# Minibinder substitutions against an Acidimicrobiia thioesterase

The target was a thioesterase from an Acidimicrobiia bacterium, possibly a single domain of the full protein.

Target sequence: MTLEPGARGRAERTVGEADTGESVGSSDLPVLATPVVLALCESATLDTLAGSLPETSTSVSMRIHFDHVRPVPIGRTVLAKARLERVEGRRLTFSVEARDGDGDLIGSGRIVRIVVDRERFVQRIPQEP

Starting minibinder sequence: RYTVERRYSPRGLNAVYLKDENGNIRIIPSEIRTPETERILDEAVEAIAKGPSEEEIEEIFDEAVDRLEAVLQ

Predicted complex (target, then binder):
Amino acid sequence: MTLEPGARGRAERTVGEADTGESVGSSDLPVLATPVVLALCESATLDTLAGSLPETSTSVSMRIHFDHVRPVPIGRTVLAKARLERVEGRRLTFSVEARDGDGDLIGSGRIVRIVVDRERFVQRIPQEP
Amino acid sequence: RYTVERRYSPRGLNAVYLKDENGNIRIIPSEIRTPETERILDEAVEAIAKGPSEEEIEEIFDEAVDRLEAVLQ
């Protein structure tokens, strides 16, 4: 498996009550929360990478740039798409966008993920060097 | 013109969160919370709080990401 620019992935979600700003605490509005949109976009980047990393590797988000431009009510389906734009060693840069079922843009941005050794990363969590 | 802060995300992550007046959001999450990653993120927030240009903000973010990546080696 190789990681090549142009690889694509997607993630889809129907907005429920648990996905709203009211429920996650980011606002008092009953609409899709920004943190949930970002998590969906991150899922799309993971879908882009599915099967492409060795089993000993994983990836983590290291930088997110996002414009959230449209509210989405409960009941709508949201589709996030990601495209791998650059591979720079362990650093993977994706473009992402999310659209509702009518094709209207909800938001767009860039996500940088870093490929890391799974065991070394997990071992660092409880330890201070 | 913008807000910058350290934010605890729903994933339990340590993050620098910047939101400008147009609603553009820039985030550096760190899933590893160590004294070094805390210092890297704190220094980024302090630098951004001094009111640098947009070009300088991008440089601050890039340097923070570089430093965080190095910690993961």

All structures and binding outcomes described here were computed by a model, and none was measured.

## Step 1: E69A

Replacing Glu69, in the binder's second helix, with alanine reduced predicted binding. The glutamate had formed salt bridges with the target's Arg90 and Arg91, made a backbone hydrogen bond to Arg90 and packed against Ile114. The variant could not be placed reliably on the target, so its contacts are unknown, but losing a negative charge beside these arginines is a plausible cause. The starting design remained the current lead.

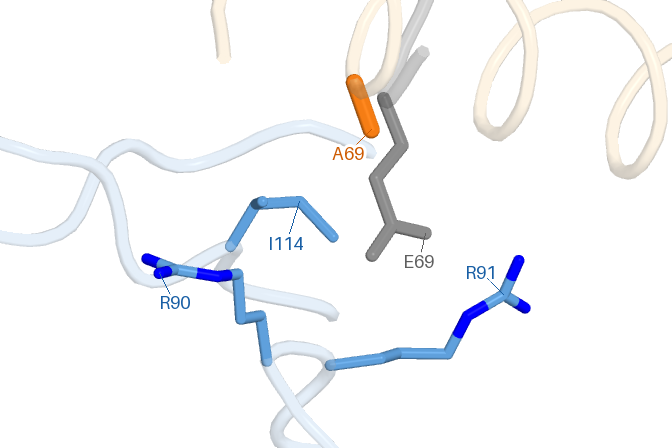
E69A with target residues Arg90, Arg91 and Ile114, showing the old side chain in gray, the new one in orange and the target's residues in blue. Here and below, any dashes link polar atoms that lie close in one sampled model; some don't hold up in repeat predictions, and the text doesn't count them.

## Step 2: I32L

The calculation favored I32L, in the loop after the binder's third strand. Ile32 had rested against Phe121 and Arg124 in a target helix. Leucine kept those contacts and also reached the target's Ile125, while binder Asn24 stopped packing against target Asp67. Leucine branches farther from the backbone than isoleucine, which may have suited the shape of this largely nonpolar patch. The variant became the current lead.

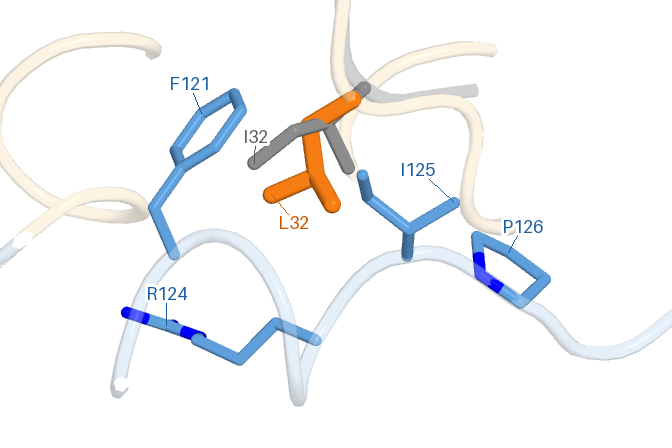
I32L with target residues Phe121, Arg124, Ile125 and Pro126.

## Step 3: G23W/I25L/I27N

Predicted binding fell sharply with G23W/I25L/I27N, all in the binder's third strand. In the current lead, Ile25 and Ile27 made backbone-to-backbone hydrogen bonds with the target's Phe66 and Ile64, respectively, pairing this strand with a target strand. Gly23 only grazed the target's Phe66 and His68.

The model found no dependable arrangement for the variant. A bulky tryptophan or a polar asparagine could have disturbed the pairing, but no single substitution can be blamed. None was kept.

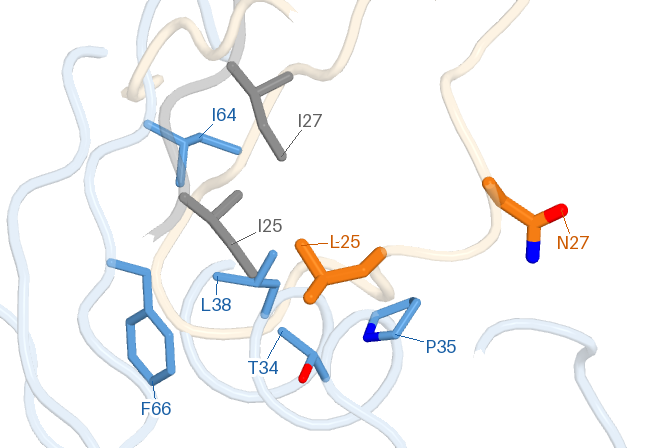
I27N and I25L, with the variant laid onto the earlier design's pose, near target residues Thr34, Pro35, Leu38, Ile64 and Phe66.

## Step 4: E69Q

E69Q was strongly disfavored by the calculation. Binder Glu69 had a salt bridge to the target's Arg91, a backbone hydrogen bond to Arg90, and packing against both arginines and Ile114. With glutamine, the binding mode became uncertain. Because glutamine is nearly the same size as glutamate but neutral, the result suggested that charge mattered here. Glu69 stayed.

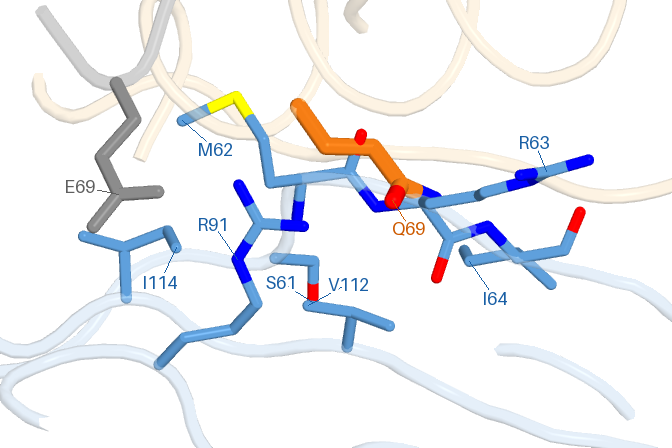
E69Q, with the variant laid onto the earlier design's pose, near target residues Ser61, Met62, Arg63, Ile64, Arg91, Val112 and Ile114.

## Step 5: I28W/L32A/L72F

Combining I28W, L32A and L72F greatly reduced predicted binding. Ile28, in the binder's third strand, had scarcely contacted the target's Met62. Leu32 had covered target Phe121, Arg124 and Ile125, and Leu72, at the end of the binder's second helix, had packed against target Met62, Val116 and Phe121.

No trustworthy complex emerged. Alanine may have left a nonpolar patch uncovered, or the aromatic rings may have been hard to accommodate, and this step could not separate those possibilities. The current lead was retained.

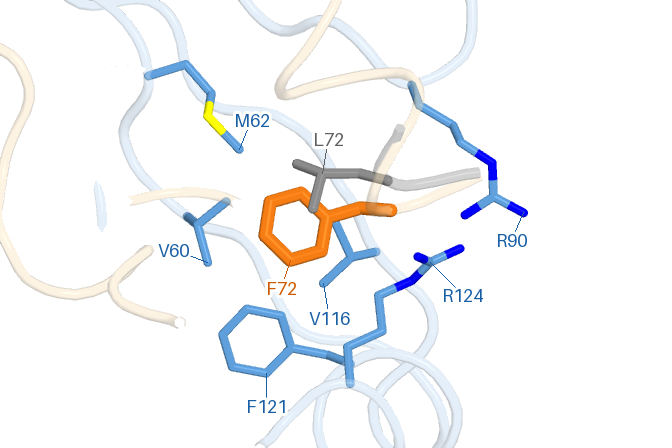
L72F with target residues Val60, Met62, Arg90, Val116, Phe121 and Arg124.

## Step 6: P29Q

P29Q, in the binder's third strand, improved predicted binding. Proline had simply packed against the target's Ser61 and Met62. Glutamine still packed against Met62, formed a backbone-to-backbone hydrogen bond with it, and hydrogen-bonded to target Glu42 and Ser61. Proline lacks a backbone NH, so replacing it probably let the strand pairing extend, while the side-chain amide suited the polar neighbors.

Farther along the strand, binder Gly23 gained a backbone pairing with target His68, and binder Asn24 gained hydrogen bonds to target His65 and Asp67. Binder Val65 lost its packing on target Met62, and binder Gln73 its backbone hydrogen bond to target Arg124. This design became the current lead, carrying I32L/P29Q.

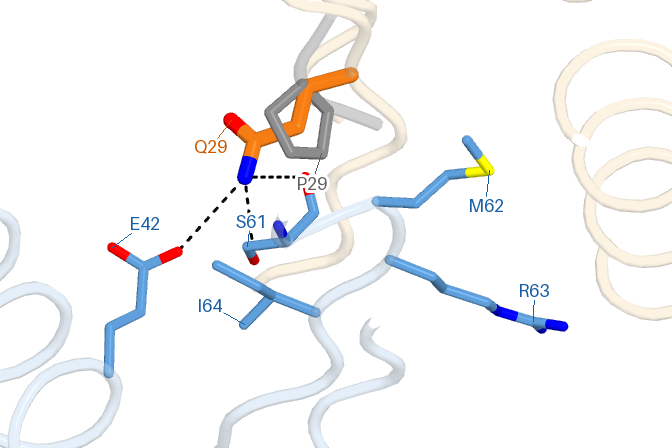
P29Q with target residues Glu42, Ser61, Met62, Arg63 and Ile64.

## Step 7: D62E

Predicted binding was essentially unchanged by D62E, in the binder's second helix. Aspartate had formed a salt bridge with the target's Arg63, and the longer glutamate reached both Arg63 and Arg91. The extra bridge brought no clear benefit, perhaps because binder Glu69 already engaged Arg91. Asp62 was kept.

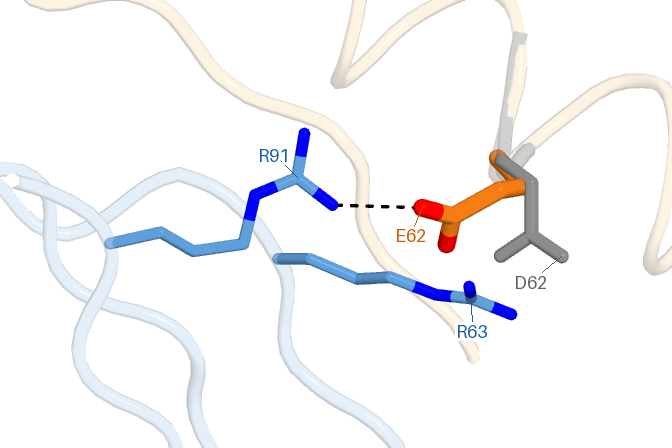
D62E with target residues Arg63 and Arg91.

## Step 8: E69A

Made again, now on the I32L/P29Q design, E69A was disfavored by the calculation. This time the complex could be interpreted. Binder Ala69 still packed against target Ile114 and made a backbone hydrogen bond to Arg90, but the salt bridge to Arg91 was gone.

Elsewhere, binder Asp62 picked up a salt bridge to target Arg91, and binder Leu32 and Val65 regained packing on target Ile125 and Met62, respectively. Binder Leu72 lost contact with target Ile114. These shifts apparently did not make up for the missing charge at position 69, and the substitution was dropped.

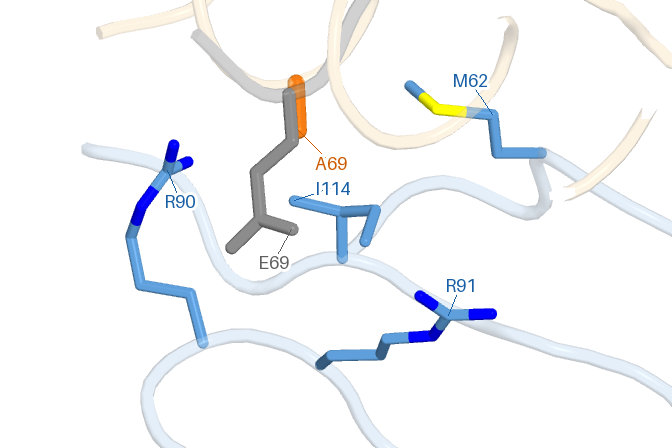
E69A with target residues Met62, Arg90, Arg91 and Ile114.

## Step 9: I27Q

With I27Q in the binder's third strand, predicted binding was reduced. Isoleucine had both paired with the backbone of target Ile64 and packed against that residue, whereas glutamine kept only the backbone bond. Binder Asn24 also lost its hydrogen bond to target His65, although binder Gln29 gained packing on target Ser61. A polar amide was probably a poor neighbor for the nonpolar Ile64. The current lead kept Ile27.

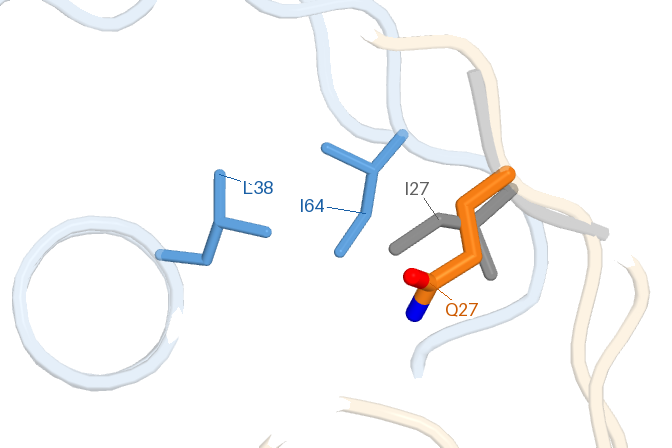
I27Q with target residues Leu38 and Ile64.

## Step 10: Q29I/E58W/L72W

The calculation heavily disfavored Q29I/E58W/L72W. In the current lead, Gln29 hydrogen-bonded to the target's Glu42, Ser61 and Met62. Glu58, in the binder's second helix, formed a salt bridge with target Arg63, and Leu72 sat against target Met62, Ile114, Val116 and Phe121.

The variant's position on the target was left unresolved. Isoleucine cannot make side-chain hydrogen bonds, Trp58 carries no charge, and Trp72 may have been too large for its site. Any of these could have contributed, and all were discarded.

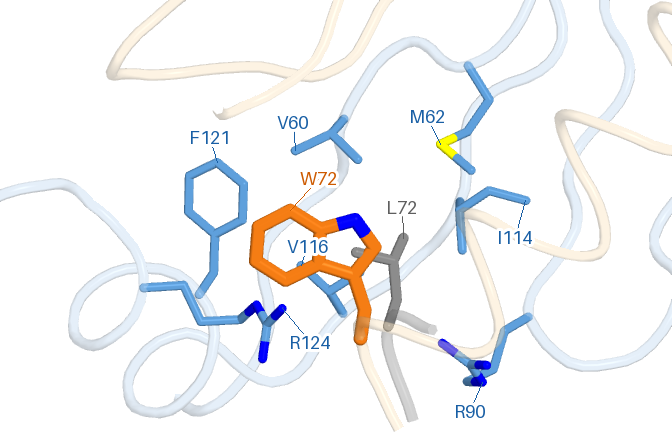
L72W with target residues Val60, Met62, Arg90, Ile114, Val116, Phe121 and Arg124.

## Step 11: E31Q

E31Q, in the loop after the binder's third strand, left predicted binding about where it was. Glutamate had packed against the target's Phe121, and glutamine touched both Phe121 and Val60. Glu31 had no salt bridge to lose, which may explain why removing its charge was tolerated. The current lead did not change.

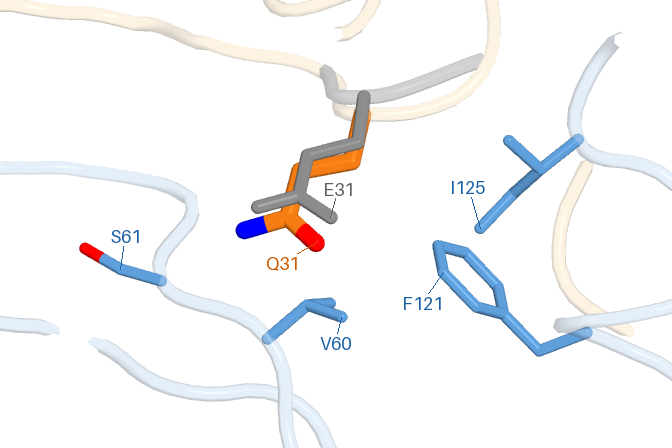
E31Q with target residues Val60, Ser61, Phe121 and Ile125.

## Step 12: V71I

The calculation neither favored nor disfavored V71I, near the end of the binder's second helix. Both valine and isoleucine made a backbone hydrogen bond to the target's Arg124. That bond does not directly involve the binder's side chain, and the added carbon found no new contact. Val71 stayed in the current lead.

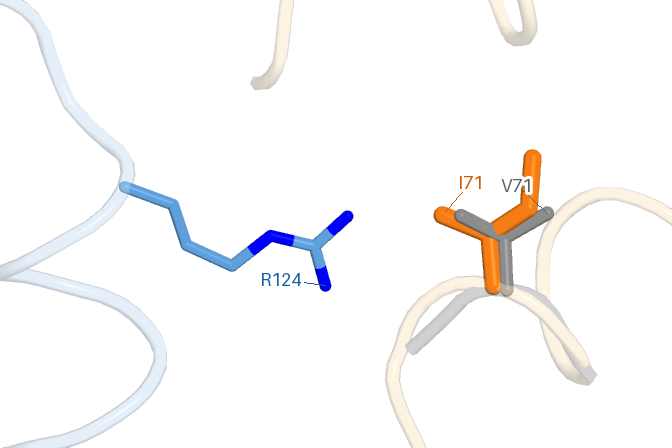
V71I with target residue Arg124.

## Step 13: E69D

Predicted binding held steady with E69D. Like glutamate, binder Asp69 formed a salt bridge with target Arg91 and packed against Ile114. Binder Gln29 and Val65 gained packing on target Ser61 and Met62, respectively, and binder Leu72 gained a backbone hydrogen bond to target Arg124. Set beside the alanine and glutamine results, this implied that position 69 needed a negative charge more than a particular length. The substitution was not carried forward.

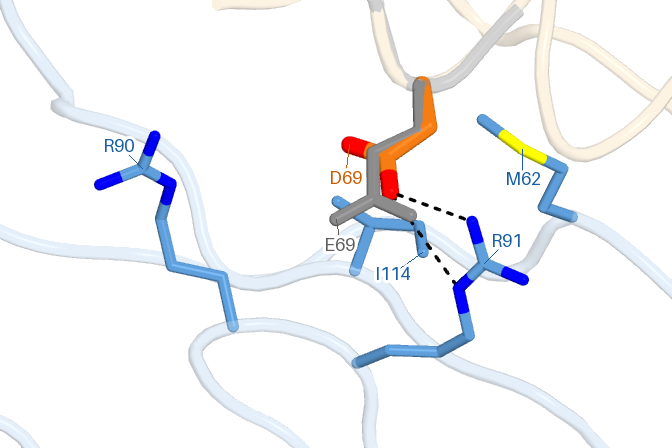
E69D with target residues Met62, Arg90, Arg91 and Ile114.

## Step 14: I27V

I27V made no appreciable difference to predicted binding. Valine preserved both the backbone pairing and the packing with target Ile64, while binder Ile28 and Gln29 gained packing on target Met62 and Ser61, respectively. Valine, like isoleucine, is nonpolar, beta-branched and well suited to strands, which probably explains why it was tolerated where glutamine was not. Ile27 was retained.

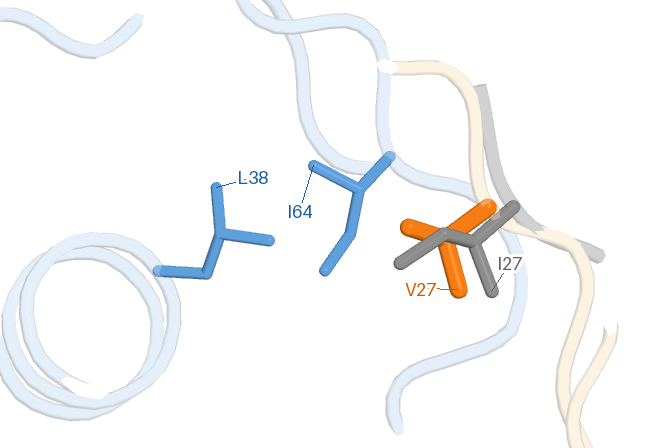
I27V with target residues Leu38 and Ile64.

## Step 15: I27Y/L32W/D62E

A large drop in predicted binding followed I27Y/L32W/D62E. Binder Tyr27 kept the contacts with target Ile64 and added packing on Leu38. Binder Trp32 stayed on target Arg124 but exchanged Phe121 for Pro126, and binder Glu62 again bridged to both target Arg63 and Arg91.

Binder Arg11 gained packing and a salt bridge with target Glu42. However, binder Gly23 lost its pairing with target His68, and binder Asn24 lost its hydrogen bonds to target His65 and Asp67, packing against Asp67 instead. Since D62E alone had been neutral, one or both aromatic residues were the likelier cause, possibly by shifting the paired strand. The current lead stood.

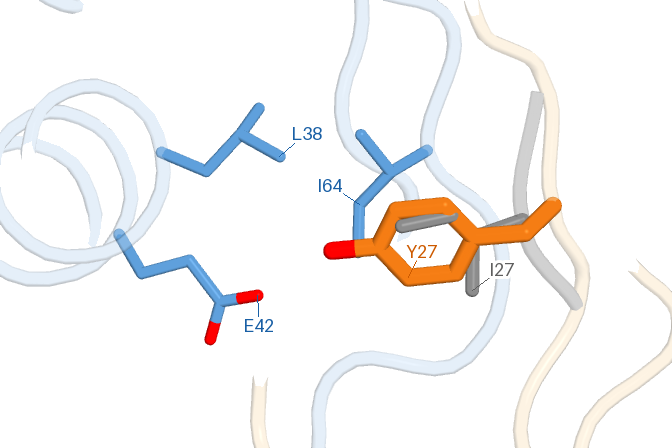
I27Y with target residues Leu38, Glu42 and Ile64.

## Step 16: N24T/D62G/E69L

N24T/D62G/E69L reduced predicted binding. In the binder's third strand, Thr24 packed against target His65 and Asp67 but, unlike asparagine, hydrogen-bonded only to Asp67. In the second helix, Gly62 gave up the salt bridge to target Arg63 and hardly reached it, while Leu69 kept the packing on target Ile114 but lost the bridge to Arg91. Binder Gly23 also came unpaired from target His68, though binder Leu32 regained target Ile125.

The loss of acidic partners for the arginines was a plausible cause, but glycine also tends to destabilize helices, and the effects were not separated. None of these substitutions was kept.

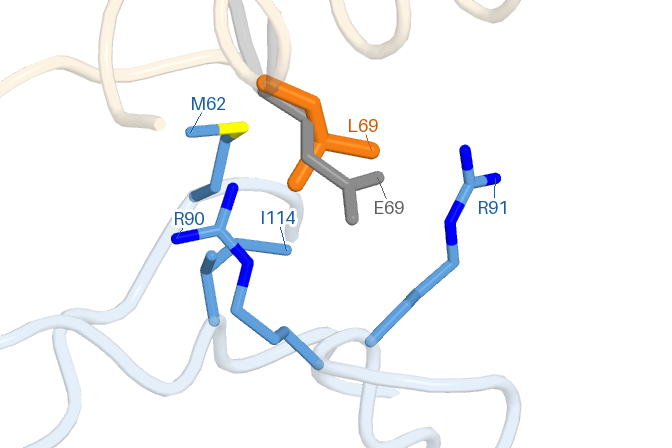
E69L with target residues Met62, Arg90, Arg91 and Ile114.

## Step 17: T34I/V65L/V71T

T34I/V65L/V71T improved predicted binding. The binder's Thr34, in a loop, had made no consistent contact, whereas isoleucine packed against target Pro126. In the second helix, Val65 had touched only target Arg63, and leucine also reached Met62, Arg91 and Val112. Binder Thr71 kept valine's backbone hydrogen bond to target Arg124. Binder Leu32 regained target Ile125, and binder Phe61 lost its packing on target Arg63.

Broader nonpolar packing from positions 34 and 65 was a reasonable explanation, although neither substitution was tested alone. The variant became the current lead.

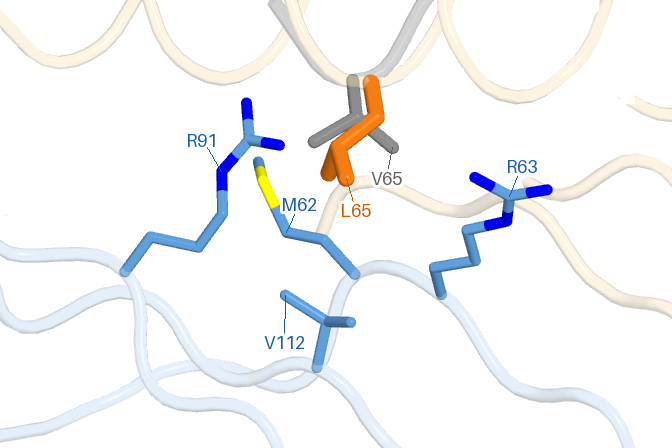
V65L with target residues Met62, Arg63, Arg91 and Val112.

## Final design: P29Q/I32L/T34I/V65L/V71T

The design from step 17 was the best overall. Its predicted binding was greatly improved over the starting design, and its interface was modelled with confidence.

Final minibinder sequence: RYTVERRYSPRGLNAVYLKDENGNIRIIQSELRIPETERILDEAVEAIAKGPSEEEIEEIFDEALDRLEATLQ

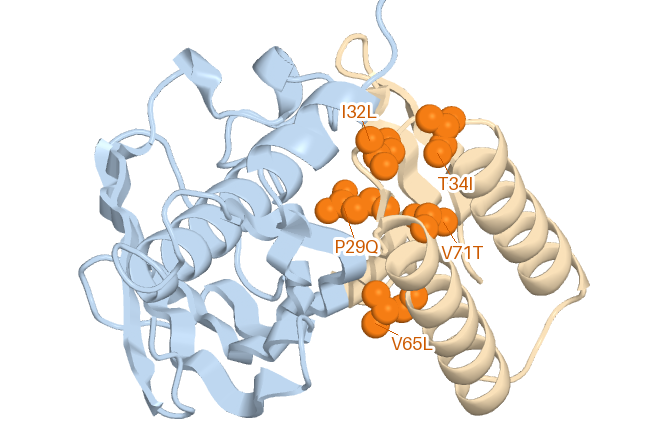
The whole final complex, with the target in pale blue, the binder in pale orange and the side chains that differ from the start as orange spheres.

## What the target wants from a binder

The predictions favored a binder strand whose backbone at positions 23, 25, 27 and 29 paired with the target's His68, Phe66, Ile64 and Met62, respectively. Along it, they favored isoleucine or valine at 27 and glutamine over proline at 29, next to target Glu42 and Ser61. Binder Asn24 supplied hydrogen bonds to target His65 and Asp67.

The target's arginines were met by acidic residues on the binder's second helix, with Glu58 and Asp62 facing Arg63, and Asp66 and Glu69 facing Arg91. The evidence was clearest at position 69, where either acid served and neutral replacements were disfavored.

Medium-sized aliphatic side chains covered the nonpolar surfaces in the favored model. Binder Leu32 and Ile34 lay against target Phe121, Ile125 and Pro126, while binder Leu65, Leu68 and Leu72 gathered around target Met62 and the nearby Val112, Ile114 and Val116. Binder positions 31, 62 and 71 tolerated conservative substitutions.

The calculations argued against removing the charge at binder position 69 or placing a polar amide at 27. Every variant that introduced an aromatic residue was also strongly disfavored, although each carried other substitutions, so bulky rings are a reason for caution rather than an isolated cause.